# Mutations in a minibinder against a Bacteroidota pectinesterase

The target is a pectinesterase from Bacteroidota, possibly a single domain of it.

Target sequence: MRKLLFVLGCLITLQVKAQIASSPTELTVGTDGYSNYRTIQEAVNAVRDLSQKQVIIHIKKGIYHEKLVIPSWKTHISLIGDDAANTIITNNDYSGKAYPGGKDAFGKDKFSTYTSYTVFVQGNDFVAKNLTIENTAGRVGQAVALHVEGDRCVIRYCRLLGNQDTL

Starting binder sequence: RYIEAEGELILRIDIDDAEEALAAMIQTILNMLGLNYPVPPDVEFKLDEDGDDYIDVESDGYVYRFTVLDFKKLAPGLYALSFKLKRIN

Here is the predicted structure of the unmutated complex.
């Protein structure tokens, strides 16, 4: 048993050193126990800031209940789903909904159309393929699926589901 | 700014008139893509070589071609729009 733990410790050390020496260009997201991360946001956060390499985040089939933010310092990120129908990023914020915990960073106590997004992208060189991005808020207010501000962005083979309430 | 997109928008919107709903759905997609262009409710489409309706929208000195690939009312107040958007200059 002690020899197995020592060998495992050496393998972990070598893996960490290799990743520090060369940042990865591929990451996996899934709940199957073999993926690098369980959430898409964790994978995005793991990409080096100001990456000049395109980093592919492979997202396995499943439903990901996340409010995803790709800020301006997370660049060259590709989100690639297994297939559009079964790789789903979902959230249910809507204009007029109270913020959990009372207020946002600007002192606002409710979501607006601009903050109701499921996915918000400020980073440049963003790619999304083979995904469903949905807001499942019903007839309760404006409910935005996606907002992209980055330059050189490509959205392909994606389904976008939202709600535009006149109230 | 360069952006391109191809996909499907499924939108719940309380509009009965199909032409008005289509204009609102185009506006929704442009807003999602960060393109500042006010879509008129009576959109004047052109036809491309494949017979698909398109409009050319200008934002920040660039021209983007928005192509309607398919458009359907799925239920009262629920529409699906298949689209392509590409910068042409």
């Amino acid at each position: 048993m002690r020899k197995l733990l020592f060998v495992l410790g050496c393998l972990i050390t070598l893996q960490v050193k290799a990743q520090i020496a060369s940042s990865p260009t591929e990451l996996t997201v899934g709940t199957d126990g073999y993926s690098n991360y369980r959430t898409i946001q964790e994978a995005v956060n793991a990409v080096r800031d100001l990456s000049q390499k395109q980093v592919i985040i492979h997202i396995k089939k499943g439903i990901y209940h996340e409010k995803l933010v790709i800020p301006s310092w997370k660049t060259h990120i590709s989100l690639i789903g297994d297939d559009a129908a079964n790789t789903i990023i979902t959230n249910n914020d809507y204009s007029g909904k109270a913020y959990p915990g009372g207020k946002d960073a600007f002192g606002k106590d409710k979501f607006s159309t601009y903050t109701s997004y499921t996915v918000f992208v400020q980073g440049n060189d963003f790619v999304a393929k083979n995904l469903t991005i949905e807001n499942t808020a019903g007839r309760v207010g404006q409910a935005v699926a996606l907002h992209v501000e980055g330059d050189r962005c490509v959205i392909r083979y994606c389904r976008l589901l939202g709600n535009q309430d006149t109230l | 700014r360069y952006i391109e997109a191809e996909g499907e928008l499924i939108l719940r919107i309380d509009i009965d008139d199909a032409e008005e709903a289509l204009a609102a759905m185009i506006q929704t997609i442009l807003n999602m893509l960060g393109l500042n262009y006010p879509v008129p409710p009576d959109v004047e489409f052109k036809l491309d070589e494949d017979g698909d309706d398109y409009i050319d929208v200008e934002s920040d000195g660039y021209v983007y071609r928005f192509t309607v690939l398919d458009f359907k009312k799925l239920a009262p107040g629920l529409y699906a729009l298949s689209f392509k958007l590409k910068r042409i200059n």

All structures and outcomes here come from computation, not from experiment.

## 1. Phenylalanine in place of Tyr2

Once phenylalanine is introduced in place of Tyr2, in the binder's first strand, the predicted interaction weakens. Either ring rests against target Arg152, and the backbone keeps its hydrogen bonds to target Asp151, Arg152 and Cys153. Binder Glu4 loses contact with target Val154, but the contacts do not show why the hydroxyl matters. Tyr2 stays.

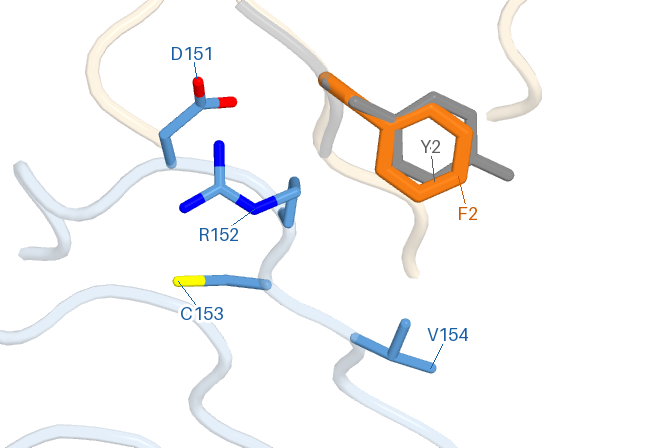
Phenylalanine in place of binder Tyr2, near target Asp151, Arg152, Cys153 and Val154, with the old side chain gray, the new one orange and target residues blue. Dashes in these pictures mark polar contacts in a single prediction; only those that persist from model to model count as bonds in the text.

## 2. Asparagine in place of Leu11

When asparagine replaces Leu11, further along the same strand, the modelled complex is tighter. Leucine lies against target Gly162, Asn163 and Gln164 but has no polar group to offer them. Asparagine still touches Gly162 and hydrogen-bonds to its backbone and to Gln164, which probably suits this polar patch better. Binder Arg12 also loses contact with target Arg139, which may relieve charge repulsion. This mutant becomes the running best.

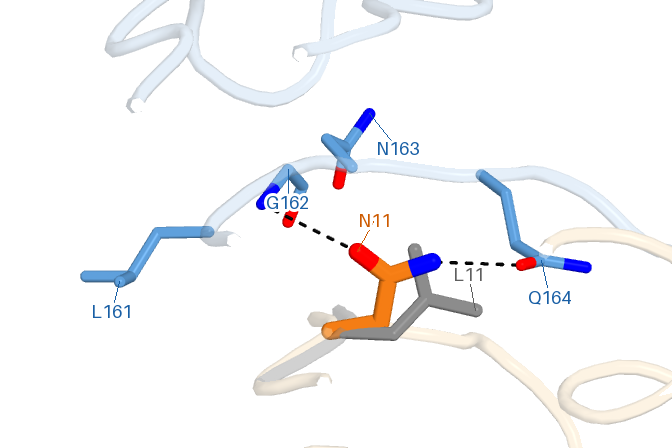
Asparagine in place of binder Leu11, with target Leu161, Gly162, Asn163 and Gln164.

## 3. Serine in place of Ala24

On this prediction, serine in place of Ala24 would leave binding about the same. Alanine, in the binder's first helix, only grazes target Gln164, whereas serine hydrogen-bonds to it. The new bond may merely repay the cost of taking the polar groups away from water. Ala24 is kept.

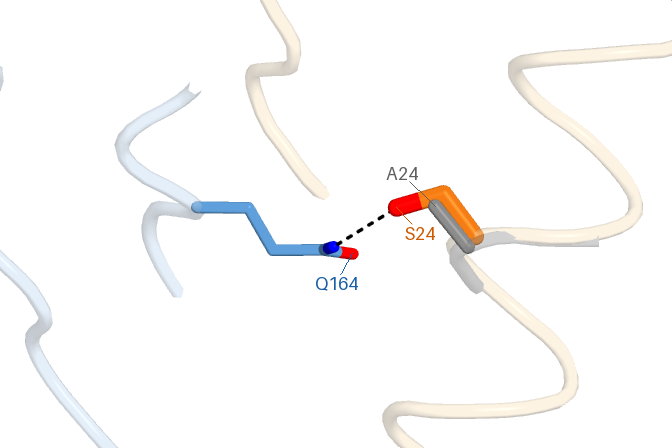
Serine in place of binder Ala24, with target Gln164.

## 4. Glutamine in place of Leu9

Glutamine in place of Leu9 loses to the running best in predicted binding. Leucine, on the first strand, makes a hydrophobic contact with target Leu160, which the polar glutamine hardly touches. That loss is the likely cause, although binder Arg1 also gives up a hydrogen bond to the backbone of target Glu149, and binder Ile13 its contact with target Gln164. Leu9 stays.

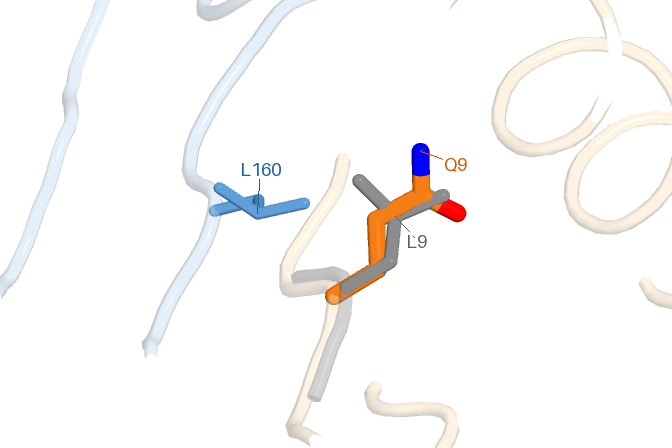
Glutamine in place of binder Leu9, with target Leu160.

## 5. Leucine in place of Gly77

Computed against the running best, leucine in place of Gly77 is flat for binding. The glycine sits in a binder loop with no lasting target contact, and leucine only brushes target Arg139, apparently too lightly to help. Binder Ile15 meanwhile loses contact with target Thr166. The mutation is not kept.

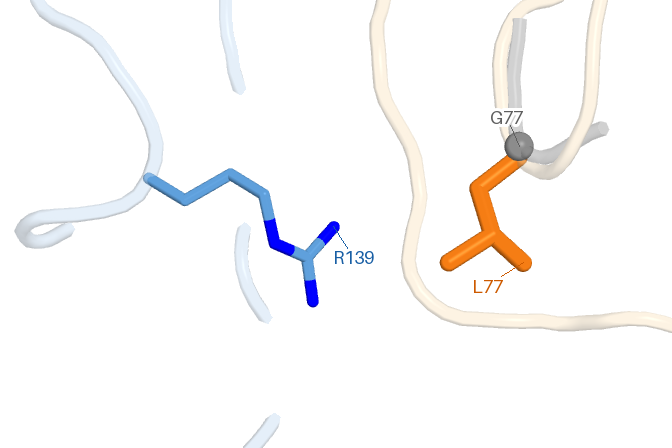
Leucine in place of binder Gly77, with target Arg139.

## 6. Alanine in place of Glu4

The predicted change in binding for alanine in place of Glu4 is essentially none. The mutant gives up the glutamate's salt bridge with target Arg156 and its packing against target Val154, and binder Ile13 leaves target Gln164. The backbone hydrogen bonds to target Cys153 and Ile155 survive, suggesting that this strand position contributes mostly through its main chain. Glu4 remains.

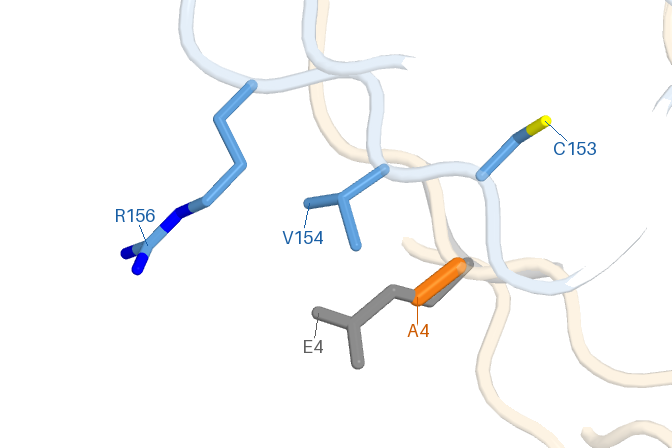
Alanine in place of binder Glu4, with target Cys153, Val154 and Arg156.

## 7. Tyrosine in place of Leu9

Once tyrosine is introduced in place of Leu9, the predicted interaction persists largely unaltered. The ring takes over the packing against target Leu160, so it seems to supply the nonpolar surface that glutamine lacks. Nearby, binder Asn11 stops packing against target Gly162, and binder Arg12 approaches the like charge of target Arg139. The running best keeps Leu9.

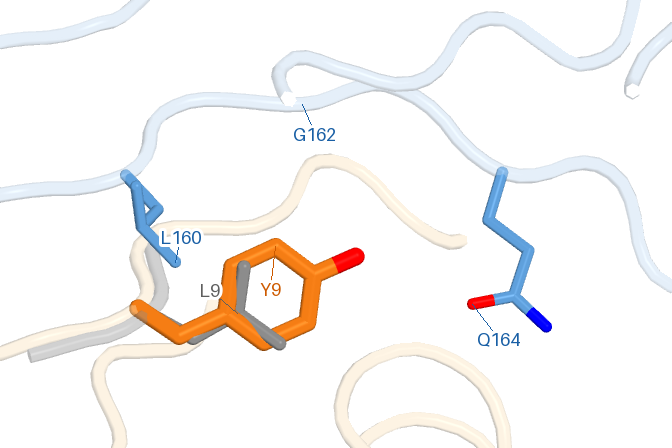
Tyrosine in place of binder Leu9, with target Leu160, Gly162 and Gln164.

## 8. Glutamine in place of Asn11

When glutamine replaces Asn11, the modelled complex is weaker. Glutamine leans on target Gln164 but loses asparagine's hydrogen bonds to that residue and to the backbone of target Gly162. Its extra methylene probably carries the amide out of position. Binder Ile13 also leaves Gln164, and a salt bridge gained between binder Glu6 and target Arg156 does not compensate. Asn11 stays.

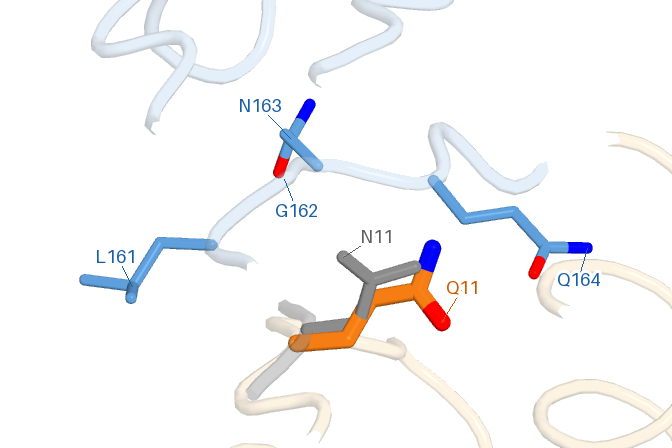
Glutamine in place of binder Asn11, with target Leu161, Gly162, Asn163 and Gln164.

## 9. Serine in place of Gly7

On this prediction, serine in place of Gly7 would make binding stronger. Glycine, midway along the first strand, scarcely reaches target Cys158. Serine sits against that cysteine and hydrogen-bonds to the target backbone at Tyr157 and Cys158. These bonds probably account for the gain, and serine also generally suits a strand better than flexible glycine. The new running best carries Ser7 and Asn11.

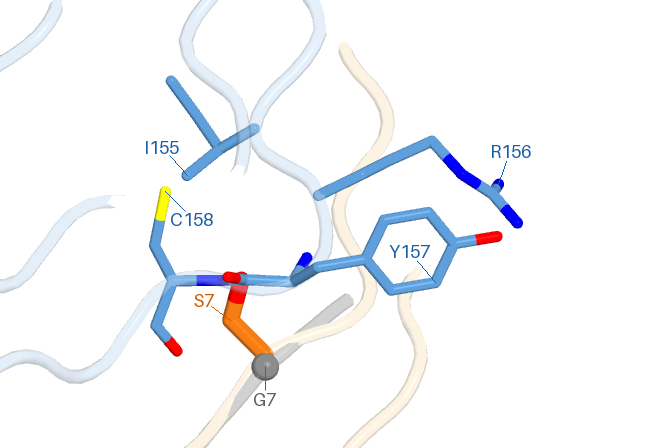
Serine in place of binder Gly7, with target Ile155, Arg156, Tyr157 and Cys158.

## 10. Leucine in place of Ser7

Between leucine in place of Ser7 and the running best, the predicted advantage goes to the running best. Leucine reaches target Ile155, Cys158 and Leu160, but gives up serine's hydrogen bonds, and binder Ala5 loses contact with Ile155. A small hydroxyl-bearing side chain appears more useful here than hydrophobic bulk. Ser7 is retained.

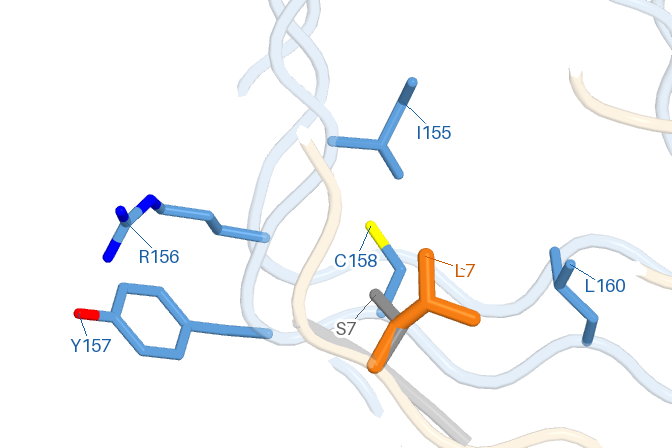
Leucine in place of binder Ser7, with target Ile155, Arg156, Tyr157, Cys158 and Leu160.

## 11. Methionine in place of Arg1

The computed outcome for methionine in place of Arg1 is negative for binding. At the binder's N-terminus, arginine hydrogen-bonds to the backbone of target Val148 and Gly150 and lies against the acidic Glu149 and Asp151. Methionine keeps only the Asp151 contact, so this target loop likely prefers a positive hydrogen-bond donor. Binder Asn31 also loses its bond to target His147, while binder Ser7 gains one to target Ile155. Arg1 stays.

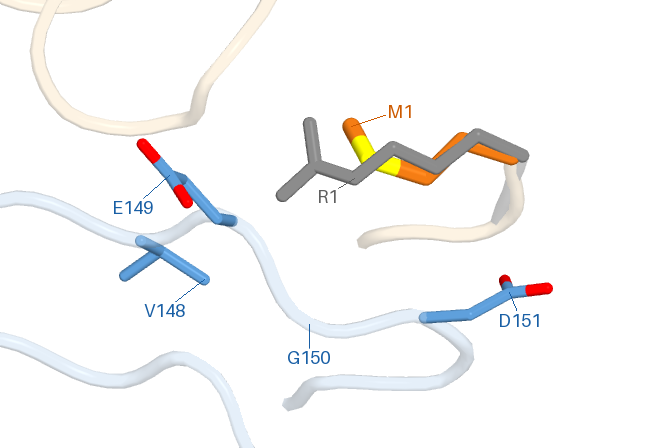
Methionine in place of binder Arg1, with target Val148, Glu149, Gly150 and Asp151.

## 12. Methionine in place of Glu8

Predicted binding decreases with methionine in place of Glu8. The strand's backbone bonds to target Cys158 and Leu160 persist, and binder Ser7 gains a bond to target Ile155, so the contacts do not explain the drop. Glu8 forms a salt bridge with target Arg159 in the starting design, though not in the running best, so its charge may still matter. Glu8 is kept.

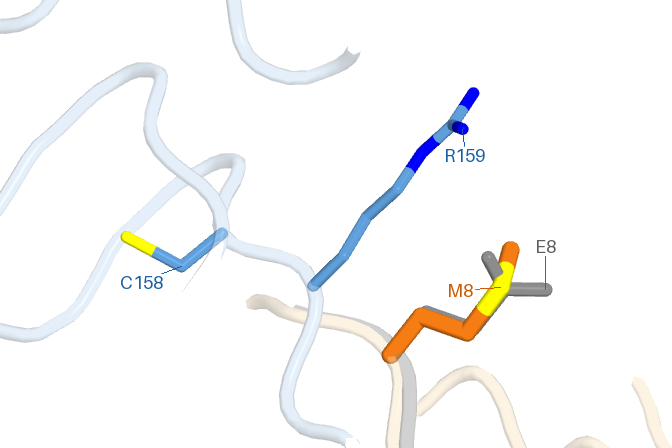
Methionine in place of binder Glu8, with target Cys158 and Arg159.

## 13. Aspartate in place of Asn31

Once aspartate is introduced in place of Asn31, the modelled interaction stays much as it is. This residue in the first helix hydrogen-bonds to target His147 through its own backbone, which either amino acid can do. That may be why the added charge makes little difference. Asn31 remains.

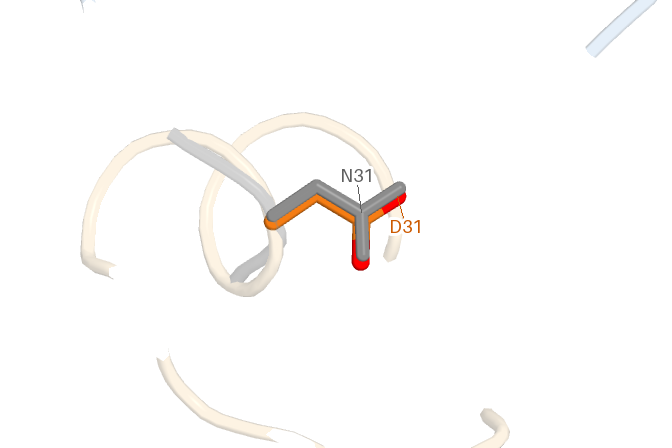
Aspartate in place of binder Asn31, with no target residue close enough to be drawn.

## 14. Serine in place of Ala5

When serine replaces Ala5 in the first strand, the predicted complex is about as tight as before. Serine preserves the packing against target Ile155 and adds a hydrogen bond to its backbone. Binder Ser7 also bonds to Ile155 while releasing target Tyr157, so the polar network may be rearranged more than reinforced. The mutation is not carried forward.

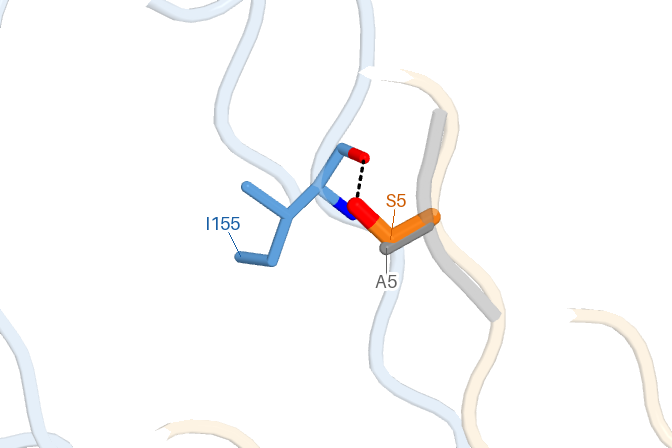
Serine in place of binder Ala5, with target Ile155.

## 15. Phenylalanine in place of Glu8

On this prediction, phenylalanine in place of Glu8 would make binding much weaker. The backbone pairing holds, the ring rests on target Arg159 and binder Ser7 gains a bond to target Ile155, but binder Ile10 loses its packing against target Leu161. Like methionine, phenylalanine removes a negative charge near Arg159, and its bulk may additionally disturb Ile10. Glu8 stays.

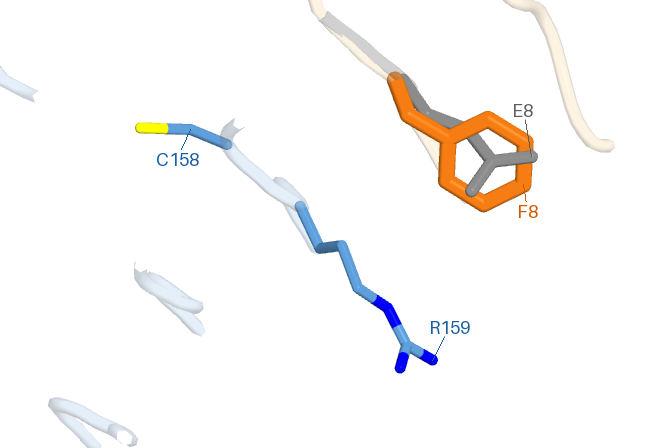
Phenylalanine in place of binder Glu8, with target Cys158 and Arg159.

## 16. Methionine in place of Pro76

Methionine in place of Pro76 ties with the running best in predicted binding. Proline only skims target Arg139, and methionine makes no stable target contact. Together with the result at neighboring Gly77, this suggests that the binder loop is peripheral to the interface. Pro76 is kept.

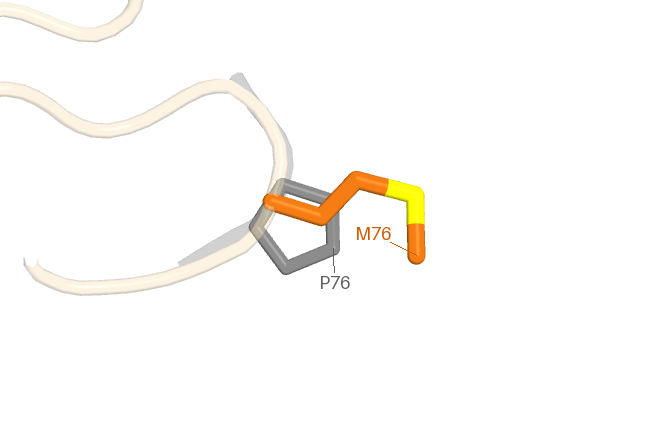
Methionine in place of binder Pro76, with no target residue close enough to be drawn.

## 17. Lysine in place of Arg12

Computed against the running best, lysine in place of Arg12 is neutral for binding. Both are positively charged, and both pair through the backbone with target Gly162 and Gln164, which probably explains the tolerance. Binder Asn11 loses its packing against target Asn163 at no evident cost. Arg12 remains.

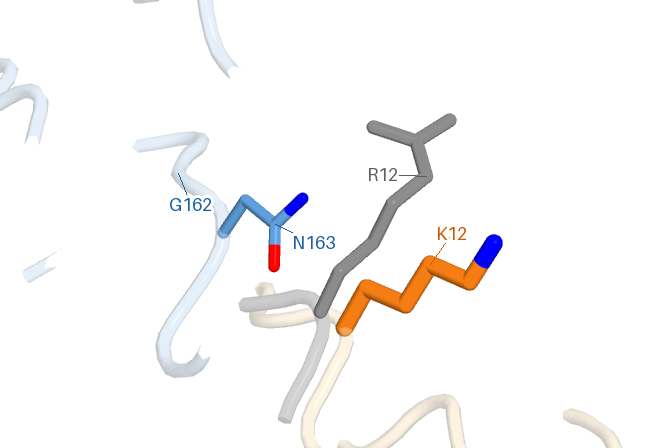
Lysine in place of binder Arg12, with target Gly162 and Asn163.

## 18. Phenylalanine in place of Leu9

No clear change in binding is predicted for phenylalanine in place of Leu9. Like leucine and tyrosine, it packs against target Leu160, apparently the main requirement here. Binder Met32 gains contact with target Val144, binder Ser7 trades its bond to target Tyr157 for one to Ile155, and binder Asn11 stops packing against target Asn163. Leu9 stays.

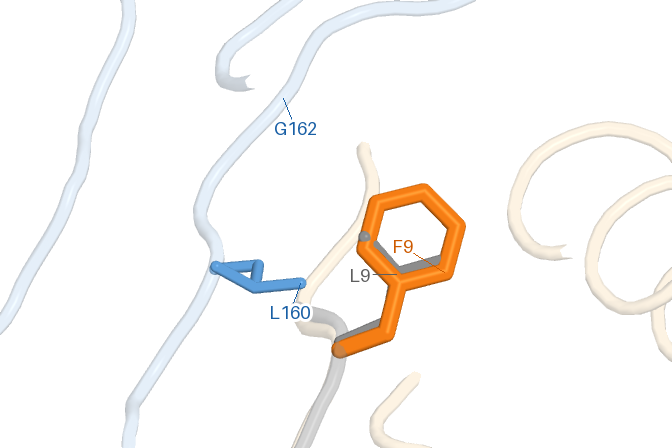
Phenylalanine in place of binder Leu9, with target Leu160 and Gly162.

## What the predictions favor

The best design overall has asparagine in place of Leu11 and serine in place of Gly7. It is predicted to bind far better than the starting design, with a confidently modelled interface.

Final binder sequence: RYIEAESELINRIDIDDAEEALAAMIQTILNMLGLNYPVPPDVEFKLDEDGDDYIDVESDGYVYRFTVLDFKKLAPGLYALSFKLKRIN

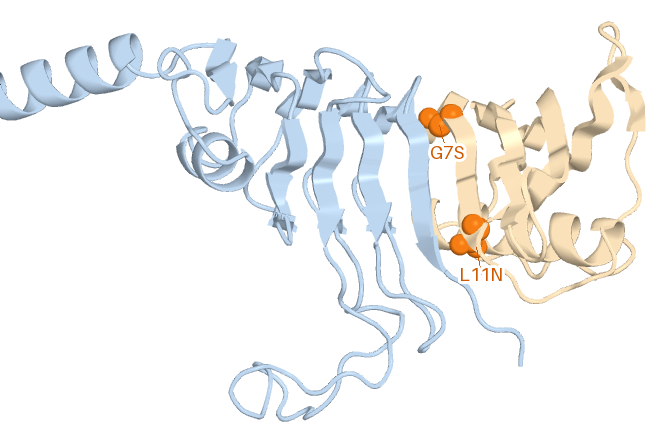
The final complex, with the target pale blue, the binder pale orange and the side chains that differ from the start as orange spheres.

The predictions favor a binder strand whose even-numbered residues, 2 through 12, pair backbone to backbone with the target from Arg152 to Gln164. The first helix supports it, with binder Thr28, Asn31 and Met32 meeting target Gln164, His147 and Leu146 respectively. Binder Ile3 and Ile10 add hydrophobic packing, although neither is tested by mutation.

Short polar side chains are favored where they can bond to the target backbone: serine at binder position 7, and asparagine at 11, which in the final model bonds to target Gln164 and the backbone of Asn163. Position 9 needs nonpolar surface against target Leu160, whether from leucine, phenylalanine or tyrosine. Arginine is preferred at 1, beside the acidic target loop, as are tyrosine at 2 and glutamate at 8, the latter two for less certain reasons. The mutations tried at binder positions 4, 5, 12, 24, 31, 76 and 77 make little difference.

The predictions argue against methionine at 1, phenylalanine at 2, glycine or leucine at 7, glutamine at 9, and leucine or glutamine at 11. They also disfavor hydrophobic replacements for Glu8, above all phenylalanine.